The target is a nitrogen assimilation regulatory protein from Fundidesulfovibrio.

Target sequence: MATAASNPPTVILADRNRHIRELLAREFAREGYAVKGCGLGREAALLAAAEGDILVVDGELPDMDAGRVVSEVRRVRPGLPVAVYAHEEDEARPCLGQPMVFYVPKRDDPAGLVKAVLEALRARPTGPAG

Starting antibody Fv, with heavy (HC) and light (LC) chains each numbered sequentially: VH: EVQLVESGGGLVQPGGSLRLSCAASGFSLSLYEMHWVRQAPGKGLEWVGWIFFYNGYTDYADSVKGRFTISADTSKNTAYLQMNSLRAEDTAVYYCARLPPRRDYWGQGTLVTVSS VL: DIQMTQSPSSLSASVGDRVTITCRASQDIDDVVAWYQQKPGKAPKLLIYSADKLKSGVPSRFSGSGSGTDFTLTISSLQPEDFATYYCQQEYEDSSTFGQGTKVEIK

Computed backbone of the complex, before any changes:
Amino acid sequence: MATAASNPPTVILADRNRHIRELLAREFAREGYAVKGCGLGREAALLAAAEGDILVVDGELPDMDAGRVVSEVRRVRPGLPVAVYAHEEDEARPCLGQPMVFYVPKRDDPAGLVKAVLEALRARPTGPAG
Amino acid sequence: EVQLVESGGGLVQPGGSLRLSCAASGFSLSLYEMHWVRQAPGKGLEWVGWIFFYNGYTDYADSVKGRFTISADTSKNTAYLQMNSLRAEDTAVYYCARLPPRRDYWGQGTLVTVSS
Amino acid sequence: DIQMTQSPSSLSASVGDRVTITCRASQDIDDVVAWYQQKPGKAPKLLIYSADKLKSGVPSRFSGSGSGTDFTLTISSLQPEDFATYYCQQEYEDSSTFGQGTKVEIK
Repeated sequence: MATAASNPPTVILADRNRHIRELLAREFAREGYAVKGCGLGREAALLAAAEGDILVVDGELPDMDAGRVVSEVRRVRPGLPVAVYAHEEDEARPCLGQPMVFYVPKRDDPAGLVKAVLEALRARPTGPAG
Repeated sequence: EVQLVESGGGLVQPGGSLRLSCAASGFSLSLYEMHWVRQAPGKGLEWVGWIFFYNGYTDYADSVKGRFTISADTSKNTAYLQMNSLRAEDTAVYYCARLPPRRDYWGQGTLVTVSS
Repeated sequence: DIQMTQSPSSLSASVGDRVTITCRASQDIDDVVAWYQQKPGKAPKLLIYSADKLKSGVPSRFSGSGSGTDFTLTISSLQPEDFATYYCQQEYEDSSTFGQGTKVEIK
């Protein structure tokens, strides 16, 4: 970039499977995003409460459902965008009534998720001073 | 509705090979994990391995590593277990399963018998 | 691989009894443990996930507890349909393992 560099947007990525986390991290890195990954919902809630520009959460984490992760993050960060990445929309349905929460279907490849994250981050307000 | 159906079991001699199939319906395999689990007659469950279909990542139990290979054909929505260098202790009912943390989907099982 | 050691391997019990089955992991696996029930000739069925969470539709007489390395499945009042074999399972790492099973038999 010809302008002053800014920190890349950070995706907090929660999925139980290390290989899925590594796959998605590579896809986001190609688009210039930083990724902080975790395998448990309690870890996701802690990370996303403290940092990150968007939370991508698997619909079925081993220790808690996505709705609970979202609820815990929303207590501290009510404006954080959340993508619930799941095979079926009903896995995300308990949280879809909240603002800035959306469902992204797991399909044949992760391109849909990357596109949805890009769109969510572009639509985000830049802050009250902006 | 999610359904899993195993096939390809049968009698095989020690040292032989056999390929099992797991036909899936009610979901696309692409970003799913699929497990193979076996149970020898009168014995407990033993996890065999799994595959993440998108990139072909697999992992296996030590007891089968190097002899068994899990693969998939996403155009047929089917997973496979290729079993080589079979031994008598590989005799078991083989299940394919989708095991998300809060749910379980199992096939009916297919019997593999390894004997002379 | 993480070893999961169940005890007892079998037990005899009467209808109405309280039954306790234990499972020990060879390393700390947090609470990433499931419990399954299996009847002869059938595939296993999930009862408990995340050590203490009851799967939808499972009777409340089943409960789970534990974290770290020691886990317990309890049936508070055994029913005739509960005579089966029970397995613990971990999915903490990339691989998974089952305990060797506990057969609950009618006394």

Every structure and effect described here comes from a computer prediction of the interface, not from measurement.

Q: HC S30 hydrogen-bonds to target D108, HC R103 forms a salt bridge with target E60, and LC V32 grazes target L40 and P62. Which is predicted to bind more strongly, HC S30A + HC R103S + LC V32T or the starting design?

A: The starting design, which remains the incumbent. The candidate cannot be placed reliably on the target. Lost polar contacts may contribute, but no single substitution can be blamed.

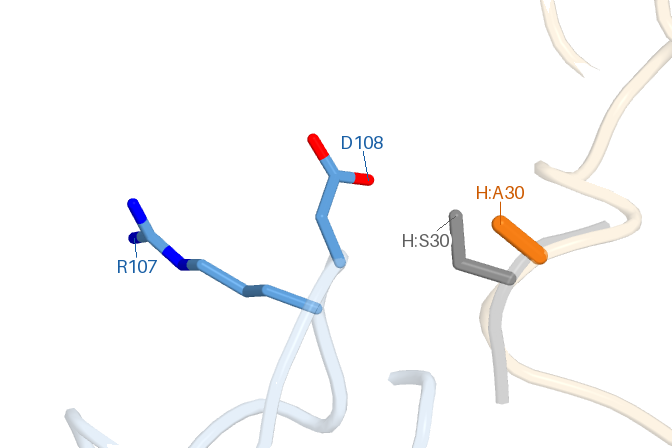
HC S30A is overlaid on the earlier pose near target R107 and D108, with the old side chain gray, the new one orange and target residues blue. The close-ups each come from a single predicted structure, whose polar contacts are dashed; the text goes by what most predictions agree on, which may be fewer bonds.

Q: HC F52 rests against target I20 and L23, while HC R102 pairs with target D65 and hydrogen-bonds to the backbone of target L61 and M64. Is HC F52Y + HC R102T predicted to be affinity-enhancing, affinity-reducing or affinity-neutral?

A: Affinity-reducing in the model, so the incumbent stays. The pose is uncertain, though threonine presumably lacks the reach and charge to replace arginine. The added hydroxyl at HC 52 could also matter.

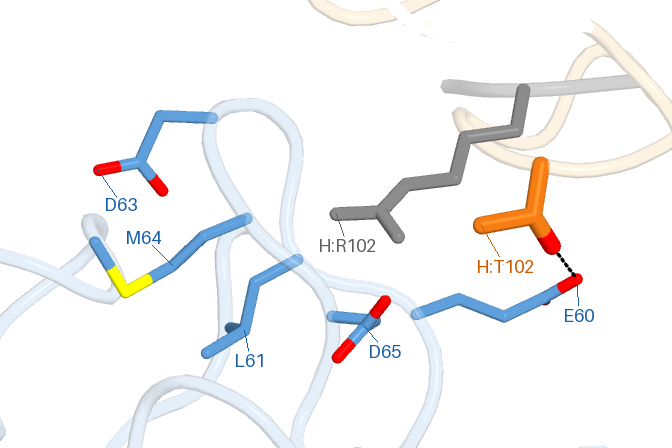
HC R102T is shown with target L61, M64 and D65.

Q: HC Y32, in CDR-H1, lies against target H87. Could you tell me whether HC Y32R is expected to gain or lose affinity?

A: It gains predicted affinity and becomes the incumbent. Arginine keeps the contact with target H87, while HC L31 loses touch with target R107. The contacts do not explain the gain, although a positive charge may suit nearby target E88.

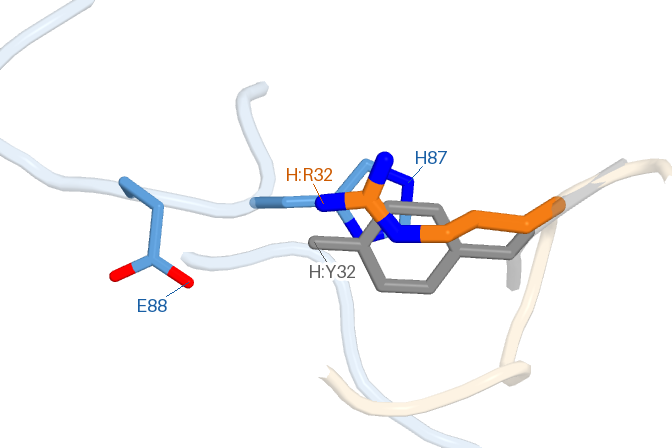
HC Y32R is shown with target H87 and E88.

Q: HC P100, in CDR-H3, only brushes target E60, LC D31 pairs with target R42, and LC S96 has no lasting contact. How does HC P100R + LC D31G + LC S96Y rank against the incumbent?

A: The candidate is predicted to bind far more strongly, and all three substitutions carry forward. HC R100 forms salt bridges with target D58 and E60, despite the like charge of target K106 nearby. Neither new LC residue makes steady contact. Matching the acidic patch is a plausible cause, but the arginine is not tested alone.

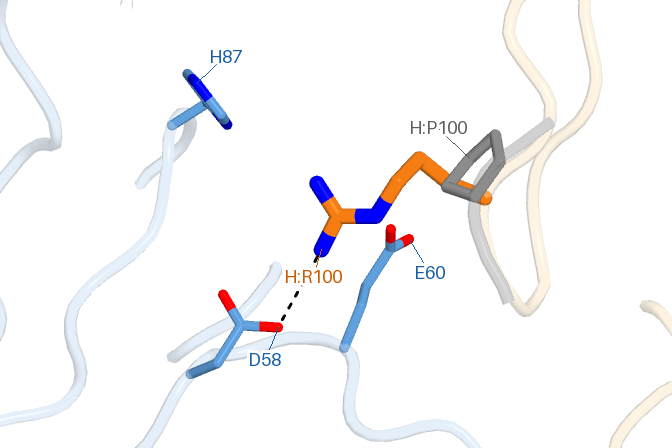
HC P100R is shown with target D58, E60 and H87.

Q: HC P101, in CDR-H3, sits against target P62. How would you categorise HC P101N: enhancing, reducing or neutral?

A: Affinity-neutral by prediction, and it is not adopted. Asparagine contacts target E60 and hydrogen-bonds to the backbone of target L61, while LC E91 gains a salt bridge with target R16. These may merely offset the loss of proline's packing and rigidity.

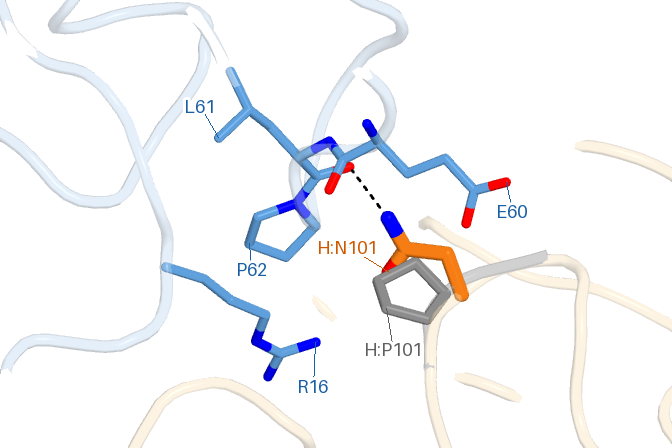
HC P101N is shown with target E60, L61 and P62.

Q: HC L31 packs against target K106 and R107, with a backbone hydrogen bond to target H87. HC R103 pairs with target E60 and D90, and the LC E91 backbone bonds to target R16. Does HC L31M + HC R103H + LC E91N gain or lose predicted affinity?

A: It loses predicted affinity and is dropped. Both backbone bonds survive, and methionine touches target L23, Y85 and K106. Histidine replaces the salt bridges with a hydrogen bond to target E60. Altered packing or charge could be responsible, but the effects cannot be separated.

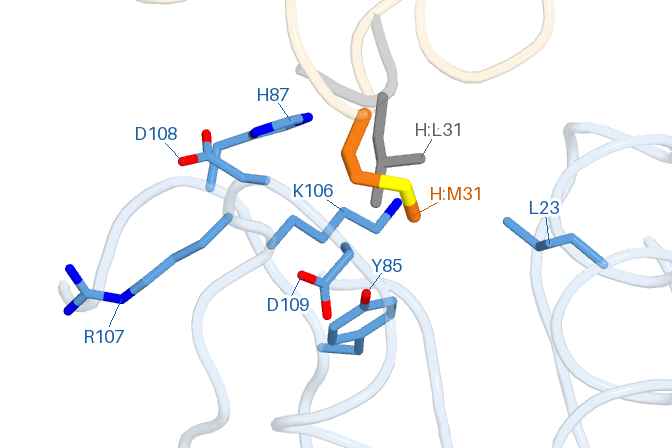
HC L31M is shown with target L23, Y85, H87 and K106.

Q: HC L31 meets target H87, K106 and R107, while LC D30, in CDR-L1, touches target L40 and bonds through its backbone to target R42. Which should bind more strongly, HC L31A + LC D30E or the incumbent?

A: The incumbent, by a large predicted margin. Alanine scarcely reaches target H87 and K106. LC E30 keeps the old contacts but approaches the like charge of target E43. Both lost packing and repulsion are plausible costs.

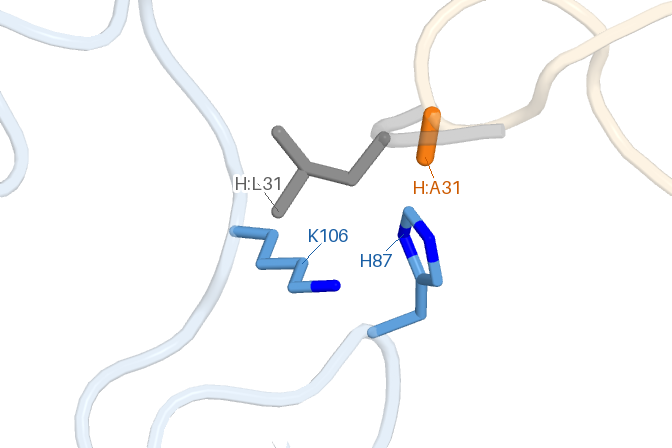
HC L31A is shown near target H87 and K106, with the old binder overlaid on the new pose.

Q: HC R32 now contacts target H87 and pairs with target E88, and HC P101 touches target P62. Which category fits HC R32E + HC P101E: enhancing, reducing or neutral?

A: It is computed to be affinity-reducing, and the incumbent holds. HC E32 hydrogen-bonds to target H87, but the salt bridge is gone. HC E101 pairs with target R16 yet sits close to target E60. Either new acid might be unwelcome beside the target's own.

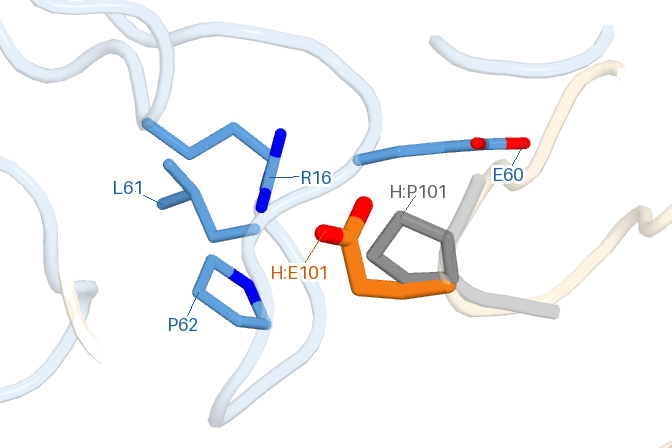
HC P101E is shown with target R16, E60, L61 and P62.

Q: HC Y54, in CDR-H2, leans on target L23, and the framework residue LC Y49 skims target P62. Could you say whether HC Y54K + LC Y49W gains or loses modelled affinity?

A: It gains modelled affinity, and both substitutions are kept. Lysine still touches target L23 and adds packing and a hydrogen bond to the backbone at target D108. Tryptophan covers target P62 and M64. Lysine's reach, the larger ring or both may help.

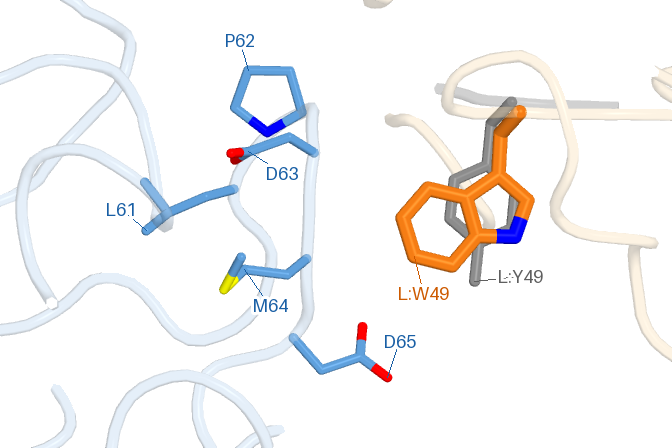
LC Y49W is shown with the target loop from L61 to D65.

Q: HC L31 now nestles against target Y85, K106 and R107, its backbone bonded to target H87. How does HC L31A alone rank against the incumbent?

A: The incumbent is predicted to bind far more strongly and stays. Alanine retains the backbone bond but loses the packing, and CDR-H2 gives up contacts with target N17, R18 and H19. This isolates the leucine, whose bulk probably fills the space beside the target's aromatic ring and long basic side chains.

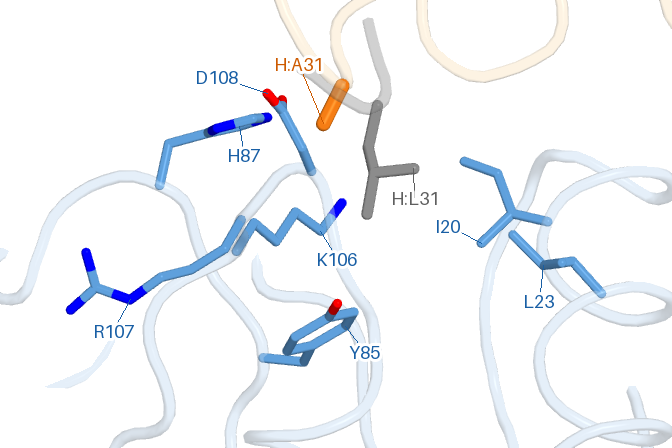
HC L31A is shown with target Y85, H87, K106 and R107.

Q: HC E33, in CDR-H1, hydrogen-bonds to target N17. Is HC E33S enhancing, reducing or neutral?

A: The prediction is affinity-neutral, so glutamate stays. Serine hardly reaches target N17, and LC Y92 takes over from LC Y96 in bonding to target R16. The original hydrogen bond seems dispensable, or is compensated for.

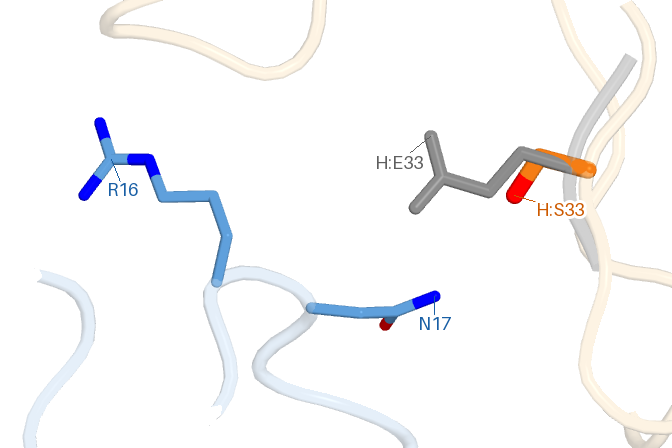
HC E33S is shown with target R16 and N17.

Q: HC S30 contacts target H87 and R107, HC R103 pairs with target E60 and D90, and LC D30 touches target L40 and pairs with target R42. Would you expect HC S30G + HC R103E + LC D30L to gain or lose affinity?

A: Neither gain nor loss is predicted, and the incumbent remains. Glycine and glutamate make only glancing contact, while leucine lies against target R42 and bonds to it through the backbone. HC R100 and HC R102 find new contacts. The lost salt bridges appear replaceable in this setting.

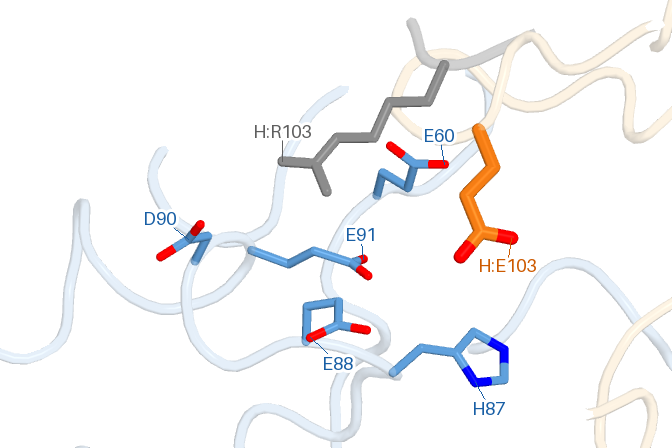
HC R103E is shown with target E60, H87 and D90.

Q: HC L31 contacts target Y85, H87, K106 and R107, and LC S50, in CDR-L2, hydrogen-bonds to the backbone of target D63. Which ranks higher, HC L31G + LC S50L or the incumbent?

A: The incumbent has far stronger predicted binding and is retained. No dependable pose emerges for the candidate. Removing the HC leucine probably hurts, as it does with alanine, though LC S50L may add to the damage.

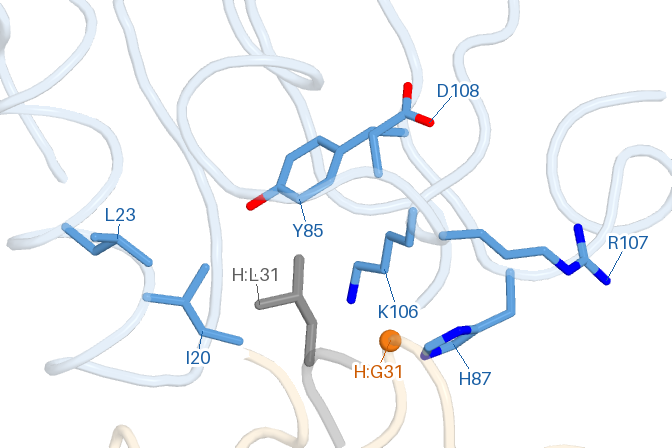
HC L31G is shown with target Y85, H87, K106 and R107.

Q: HC P101 still rests on target P62. How would you categorise HC P101E alone: enhancing, reducing or neutral?

A: Affinity-enhancing in the prediction, so it carries forward. Glutamate only grazes target R16 and E60, while HC R100 gains contact with target R16 and loses its salt bridge with target D58. These contacts offer no clear explanation. The result casts suspicion on HC R32E in the earlier pair, although the incumbent has changed since then.

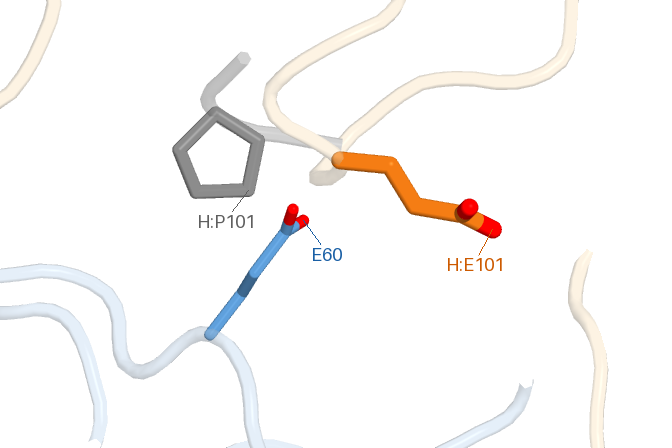
HC P101E is shown near target E60, with the old binder overlaid on the new pose.

The best design overall is HC Y32R + HC Y54K + HC P100R + HC P101E + LC D31G + LC Y49W + LC S96Y. Its interface is modelled with confidence, and it is predicted to bind far more strongly than the start.

Final sequence: VH: EVQLVESGGGLVQPGGSLRLSCAASGFSLSLREMHWVRQAPGKGLEWVGWIFFKNGYTDYADSVKGRFTISADTSKNTAYLQMNSLRAEDTAVYYCARLRERRDYWGQGTLVTVSS VL: DIQMTQSPSSLSASVGDRVTITCRASQDIDGVVAWYQQKPGKAPKLLIWSADKLKSGVPSRFSGSGSGTDFTLTISSLQPEDFATYYCQQEYEDSYTFGQGTKVEIK

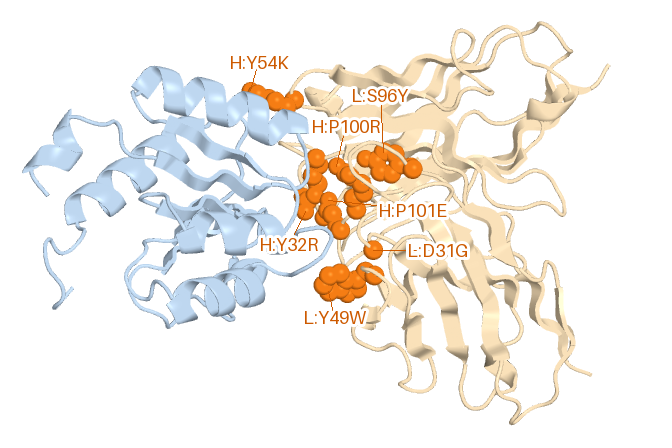
The final complex is shown with the target pale blue, the binder pale orange and the changed side chains as orange spheres.

The predictions most clearly favor a bulky hydrophobic residue at HC 31, with leucine fitted against target Y85, K106 and R107. Single substitutions also support arginine over tyrosine at HC 32, beside target H87, and glutamate over proline at HC 101, though the reasons are uncertain.

Evidence from combined substitutions favors arginine at HC 100 and HC 102 near the acidic target loop from E60 to D65, tryptophan at LC 49 over that loop, and lysine at HC 54 by target L23 and D108. Aromatic HC W50, HC F52 and HC Y57 cover target H19, although none is tested alone.

The side chains at HC 30, HC 33, HC 103 and LC 30 appear more forgiving in the later designs. Above all, the predictions argue against shrinking HC 31 and, more tentatively, against shortening HC 102 or placing an acid at HC 32.